# Side-chain replacements in a helical minibinder against a Rathayibacter DUF4232 protein

The target, a DUF4232 domain-containing protein from an unclassified Rathayibacter, had this sequence: MIPPSPSPSQTPAAVATACQDAITVSLEAQIGSGRSGYFVLTNAGPQPCPLVGYLEPAAIGSAGAAVTTVDHFDLNDVEDVPVELAPGASAYSWVFWDDSPDTIASCEQRVDAEALEVTIPGASAAKRIETGALPLCDGRGSILHLGPIDSEQRYASKGV

The starting binder, a 63-residue miniprotein, was: NRRRRRLKAEEAIEELLEILYRLLIEHWRARRAGNEEGAEEAKAHIKQVTEQIRQIQEAMRRQ

Computed backbone of the complex, before any changes:
């Protein structure tokens, strides 16, 4: 007979996570030709969770290489405005990239991404989003352009 | 012909979304080239286009 007293230290470690770790992220493309959309952040946890600033996406190619070049654009001056994300609620970050033929043809270090690993400010780990082919270019043209985390979809979206 | 008016509104939104995408790219290219005037002009057009889309969507909800 073994007295199964699981140590309290394991229980606190198992539940000691930032509220941002329970936020899911997905990409709601597509607008027009499917080259822009929103990252949608949904609080799947039981507590309100503050968010502010920018997601940190990294594009993951077939060889596992990561490209982290990202342009931030804040056309509505909301990058410093906190979002208090209630359980079940969503926030948004506009994203777009340039896959025009001229941009792709001039790219010296093209990365054909298959996924994005997105870090939510305050979270302990990035979340992987399978995207299908994303033709990106390190540092020059077909990079990700990202709006700040926002309680509203300020740039129009087609929806589903 | 409510159905036809809705389809025309949806087509207008699709055209405006494509224009918006091009303006976002133009804005980035202007910023990267140091063309401050071009960047501000693209930003102003982006705001006009997003407002036009919002107005069309609002009108569709009132129908």
């Amino acid at each position: 007979m073994i007295p199964p007293s699981p140590s309290p230290s394991q229980t606190p470690a198992a539940v000691a996570t930032a509220c941002q770790d329970a936020i899911t992220v997905s990409l709601e493309a597509q607008i027009g030709s499917g080259r822009s959309g929103y990252f949608v952040l949904t609080n799947a946890g039981p507590q309100p969770c503050p968010l502010v600033g920018y997601l940190e996406p990294a594009a993951i190619g077939s060889a596992g290489a990561a490209v982290t070049t990202v342009d931030h654009f804040d056309l509505n001056d909301v990058e410093d405005v906190p979002v208090e994300l209630a359980p079940g609620a969503s926030a948004y970050s506009w994203v777009f990239w340039d896959d025009s033929p001229d941009t792709i043809a001039s790219c010296e270090q093209r990365v054909d991404a298959e996924a994005l690993e997105v870090t939510i400010p305050g979270a302990s780990a990035a979340k992987r989003i399978e995207t299908g082919a994303l033709p990106l270019c390190d540092g020059r043209g077909s990079i990700l352009h990202l709006g700040p985390i926002d309680s509203e979809q300020r740039y129009a979206s087609k929806g589903v | 012909n409510r159905r036809r008016r809705r389809l025309k509104a949806e087509e207008a939104i699709e055209e405006l979304l494509e224009i918006l995408y091009r303006l976002l790219i133009e804005h980035w290219r202007a910023r990267r080239a140091g063309n401050e005037e071009g960047a501000e002009e693209a930003k102003a057009h982006i705001k006009q286009v997003t407002e036009q889309i919002r107005q069309i969507q609002e009108a569709m909800r009132r129908q």

The site combined an aromatic strand surface, target W94 and F96, with surrounding loops bearing L75, H145, Y155 and several charged residues. The binder's first helix laid L20, L24 and I25 against the strand and W28 against target D71, I143 and H145, while its E18, R29 and R31 formed salt bridges with target R35, D98 and D71, respectively. The second helix reached target L75 and Y155.

All structures and effects described here came from computation, not experiment. Each variant was built on and compared with the template, the best design up to that point.

## R31S+I46V

With R31S+I46V, predicted binding stayed about where it was. Serine gave up the salt bridge to target D71, while valine, on the second helix, kept the contact with target L75 and added F73. Either the bridge mattered little or the changes offset each other. The template was unchanged.

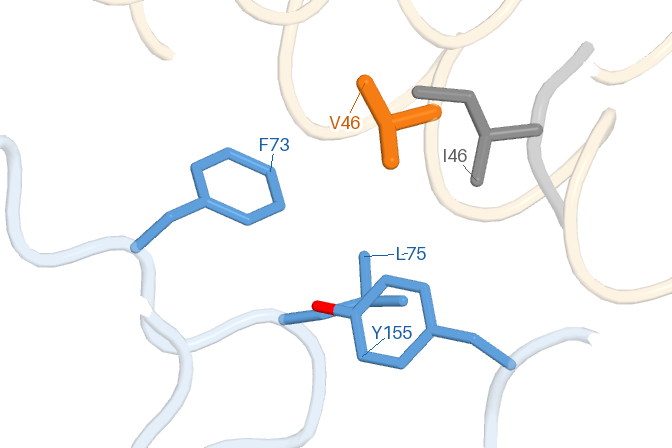
I46V beside target F73, L75 and Y155, with the old side chain gray, the new one orange and target residues blue. Throughout, dashed lines are the polar contacts of just the one model drawn; the text follows the consensus of the predictions, so the two can differ.

## Q57K

Introducing Q57K increased the predicted affinity. Glutamine, late in the second helix, had only grazed target S157, whereas lysine hydrogen-bonded to that residue's backbone. A longer side chain ending in an amine probably suited this loop's carbonyls. This variant became the template.

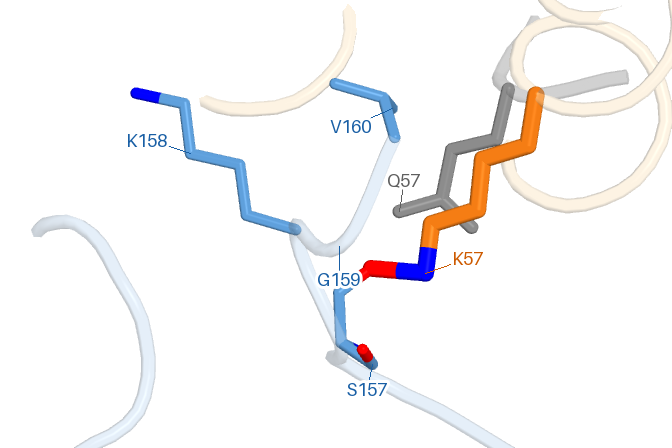
Q57K with target S157, K158, G159 and V160.

## E14P+E18A+K47A

E14P+E18A+K47A was predicted to be a far worse binder, and could not be placed reliably on the target. In the template, E14 had formed a salt bridge with target K158, while E18 and K47 made only glancing contacts. Losing that bridge and putting proline inside the first helix were both plausible causes.

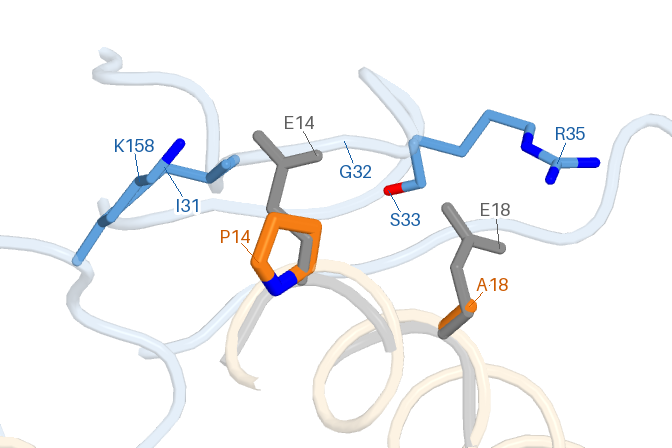
E14P and E18A, laid onto the template's pose, near target I31, G32, S33, R35 and K158.

## I13M+L17M

The binder bearing I13M+L17M was expected to hold the target far less well than the template. Position 13 had no consistent contact before or after. Leucine 17 had rested against target I31, whereas methionine only brushed target A156. Weaker packing may have contributed, but so small a change hardly explained the size of the loss.

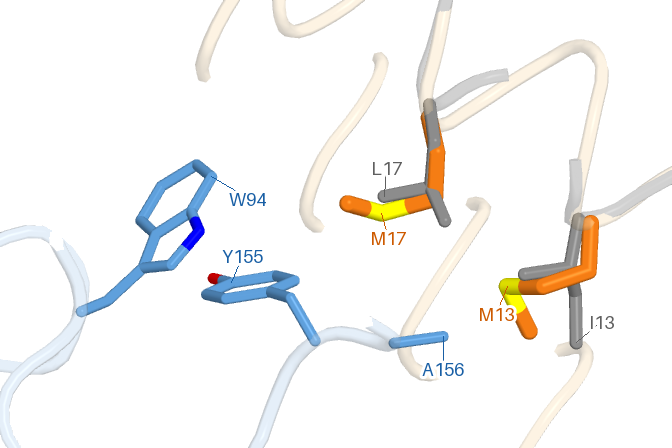
L17M and I13M near target W94, Y155 and A156, with the old binder laid onto the new pose.

## R29H+R31N

For the R29H+R31N variant, the computed strength of binding grew. R29 had engaged target D98 and T103, and R31 target D71, yet neither new residue made a lasting contact. The contacts therefore did not explain the gain, though they suggested that these salt bridges were dispensable. Both replacements joined K57 in the template.

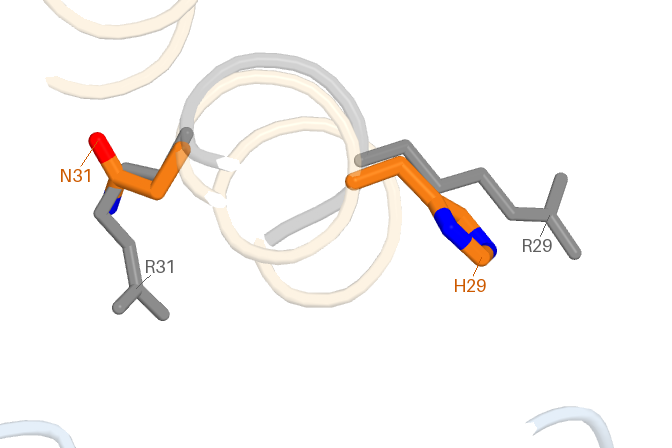
R29H and R31N, with the old binder laid onto the new pose and no target residue close enough to draw.

## I13F+L17F+L24F

With I13F+L17F+L24F, predicted binding got much worse. F13 and F17 lay against the loop around target K158, and F24 added target H145 to leucine's partners F73, W94 and F96. However, the pose shifted, separating binder Y21 from target S36 and binder I25 from target F96. The rings may have been too bulky for the helix to seat as before.

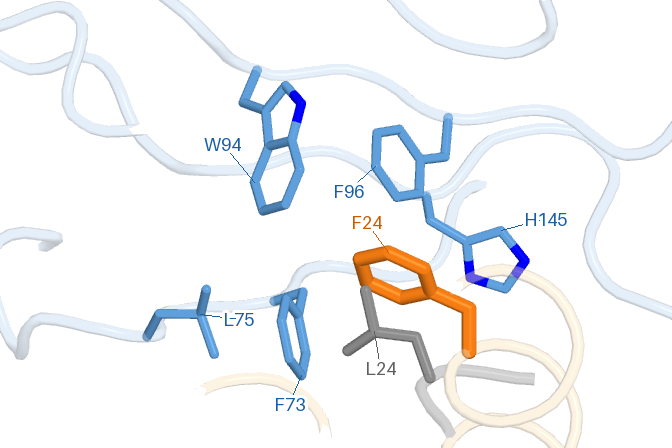
L24F among target F73, L75, W94, F96 and H145.

## I13L+Y21W

Introducing I13L+Y21W sharply decreased the predicted affinity. Tyrosine 21 had hydrogen-bonded to target Q30 and S36 and lain against R35, W94 and F96; tryptophan retained only F96. Position 13 also lost touch with target S157. The larger ring probably fitted this partly polar spot poorly, although it was not tested alone.

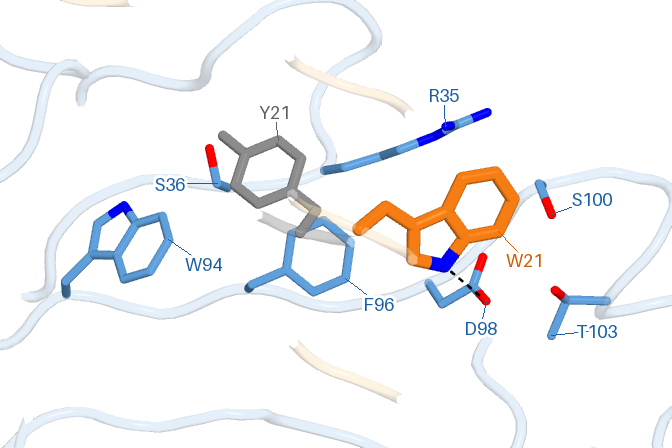
Y21W with target R35, S36, W94, F96 and D98.

## E14F+K57T

E14F+K57T came out as a far weaker predicted binder. Position 14 exchanged target S157 for G32. In this template K57 leaned on target R154 and bonded to the backbone of A156, which the shorter threonine scarcely reached. New contacts from binder K47 to target D77 and binder M60 to target V160 evidently did not compensate.

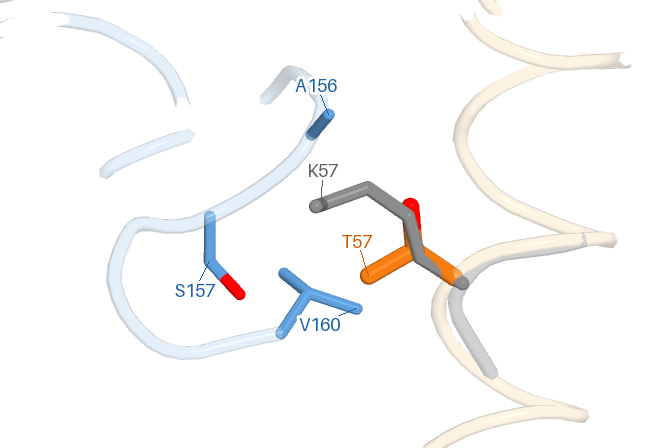
K57T near target A156, S157 and V160, with the old binder laid onto the new pose.

## L20K

The binder bearing L20K was predicted to bind far worse than the template, and no dependable pose emerged. Leucine had nestled against target W94 and Y155. Lysine would bring a charge into that aromatic patch, probably at a heavy cost in lost hydration.

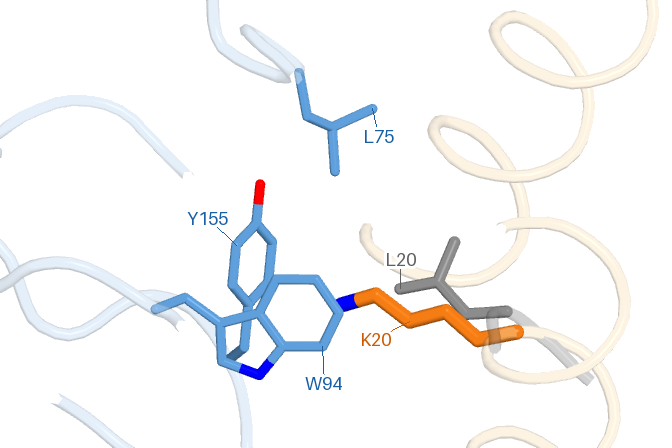
L20K with target L75, W94 and Y155.

## E14H+L17N

For the E14H+L17N variant, the computed strength of binding shrank greatly, and its placement became uncertain. E14 had lain against target S157, and L17 had skimmed target Q30, Y155 and S157. Asparagine is polar and a poor helix former, which may have mattered here, but histidine could also have been responsible.

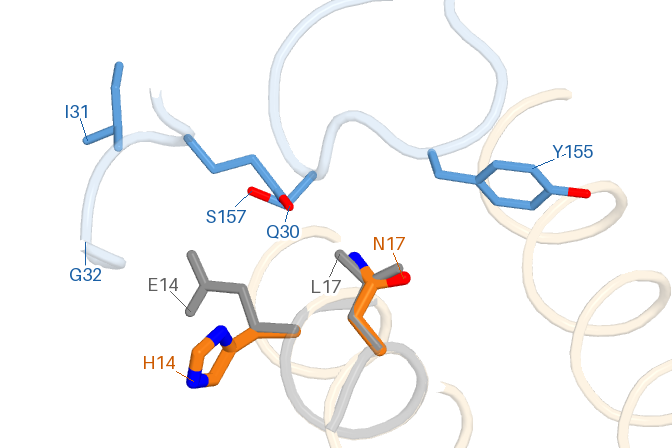
L17N and E14H, laid onto the template's pose, near target Q30, I31, G32, Y155 and S157.

## W28H

With W28H, predicted binding got worse. Tryptophan had spanned target D71, I143 and H145; histidine kept H145 and touched S142 but lost the others. The smaller, more polar ring probably covered this end of the site less well, despite a new contact between binder R32 and target R140.

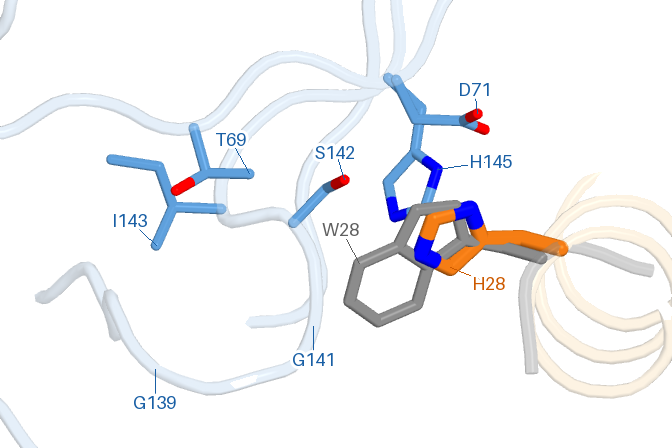
W28H with target D71, G141, S142, I143 and H145.

## L24Y

Introducing L24Y greatly decreased the predicted affinity. Tyrosine kept target F73 and F96 and reached L75 and H145, but lost W94. Here an aromatic at position 24 was tested alone, and the result agreed with the earlier phenylalanine variant in suggesting that this hydrophobic hollow had little room for a ring.

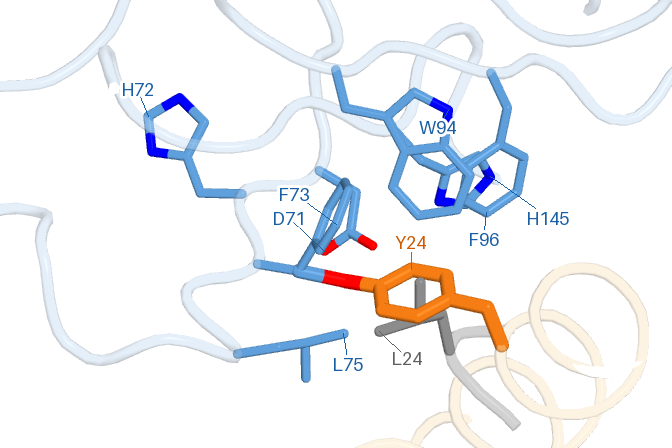
L24Y among target D71, F73, L75, W94, F96 and H145.

## I13F+K57H+M60A

I13F+K57H+M60A was, by prediction, a worse binder. Histidine preserved the backbone hydrogen bond to target A156 but lost lysine's contact with R154. F13 stayed against target S157, and both it and A60 reached V160. The contacts gave no clear cause, though the hydrogen bond alone was apparently not enough.

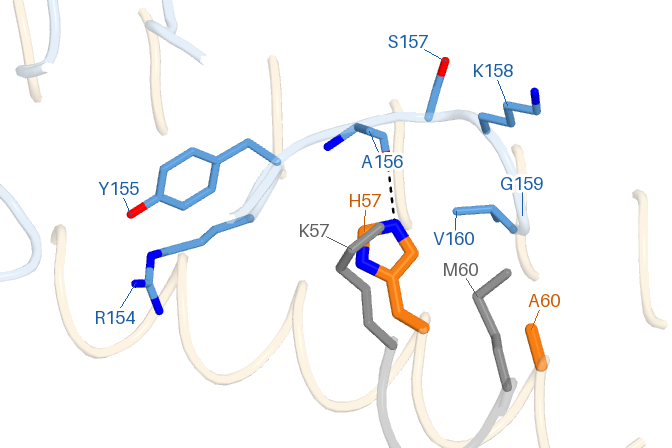
K57H and M60A along the target loop from R154 to V160.

## L17I+Y21K+H29R

The binder bearing L17I+Y21K+H29R was expected to hold the target better than the template. Isoleucine settled against target W94, Y155 and A156, where leucine had made only light contacts. Lysine gave up tyrosine's contacts with target Q30 and R35 but kept the S36 hydrogen bond and lay along W94 and F96. The restored R29 again paired with target D98.

Elsewhere, binder L20 and L24 gained target L75 and binder E14 bonded to target S157, while the binder's E18 lost its bridge to R35 and its L24 left W94. Closer hydrophobic packing may have helped, but no replacement could be credited individually. All three were carried forward.

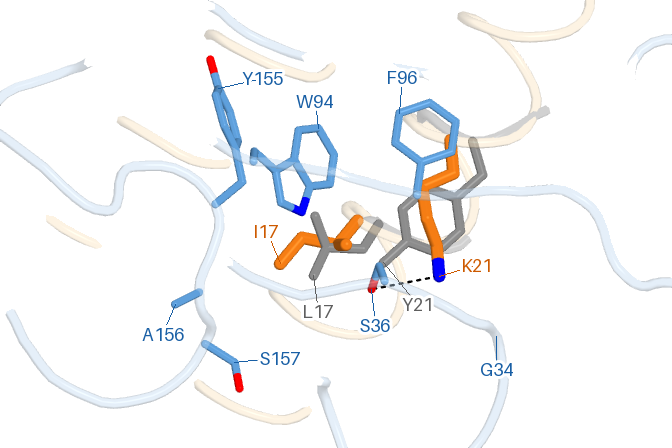
Y21K and L17I with target S36, W94, F96, Y155, A156 and S157.

## E18P+L20I

For the E18P+L20I variant, the computed strength of binding fell steeply. E18 had only brushed target S33, and proline made no stable contact. Isoleucine kept target W94 and Y155 but lost L75, and binder I17 lost target A156, although the second helix gained contacts. Proline may have distorted the first helix, or isoleucine may have fitted less well than leucine.

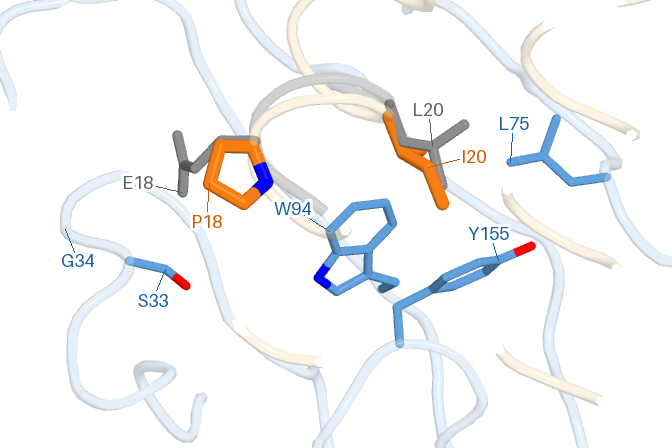
L20I and E18P with target S33, G34, L75, W94 and Y155.

## L20M+K21L

With L20M+K21L, predicted binding got worse. Methionine, like isoleucine, held target W94 and Y155 without reaching L75. Leucine 21 kept target W94 and F96 but could not hydrogen-bond to S36, and binder R29 lost its bridge to target D98. Hydrophobicity alone seemed insufficient for this pair of positions.

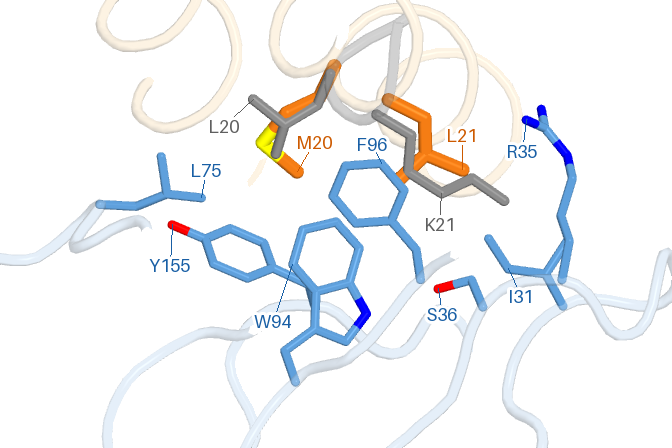
K21L and L20M with target R35, S36, L75, W94, F96 and Y155.

## The resulting design

The best design was the template produced by L17I+Y21K+H29R: NRRRRRLKAEEAIEELIEILKRLLIEHWRANRAGNEEGAEEAKAHIKQVTEQIRQIKEAMRRQ

It differed from the start by L17I+Y21K+R31N+Q57K and was predicted to bind far better, with a confidently modelled interface.

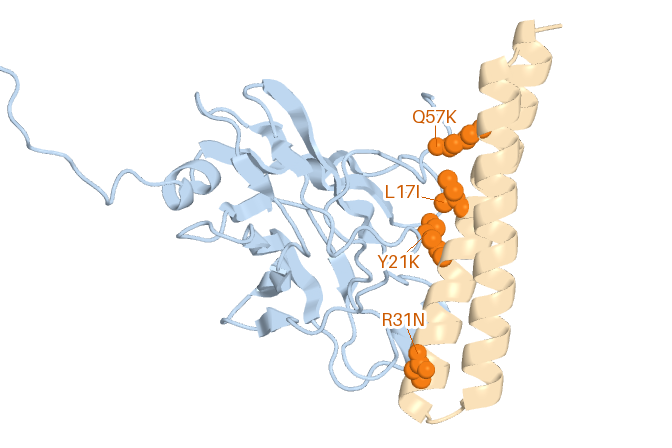
The final complex, with the target pale blue, the binder pale orange and side chains that differ from the start as orange spheres.

## What this target wants

The predictions favored a helix presenting aliphatic side chains to the target's aromatic surface: L20 against L75, W94 and Y155, and L24 against F73, L75 and F96, flanked by binder I17 and I25. They also favored the broad ring of binder W28 over target I143 and H145. Single replacements supported the choices at 20, 24 and 28.

At the margins, the models favored lysine at binder position 57, reaching the backbone around target A156 and S157. On less direct evidence, they favored a side chain at 21 that could both lie along target W94 and F96 and hydrogen-bond to S36, as lysine and tyrosine did. Salt bridges from binder positions 29 and 31 appeared optional.

The predictions argued against a charge at 20, an aromatic at 24 and a smaller polar ring at 28. Variants that put proline in the first helix or replaced binder E14 also fared very poorly, though always alongside other changes.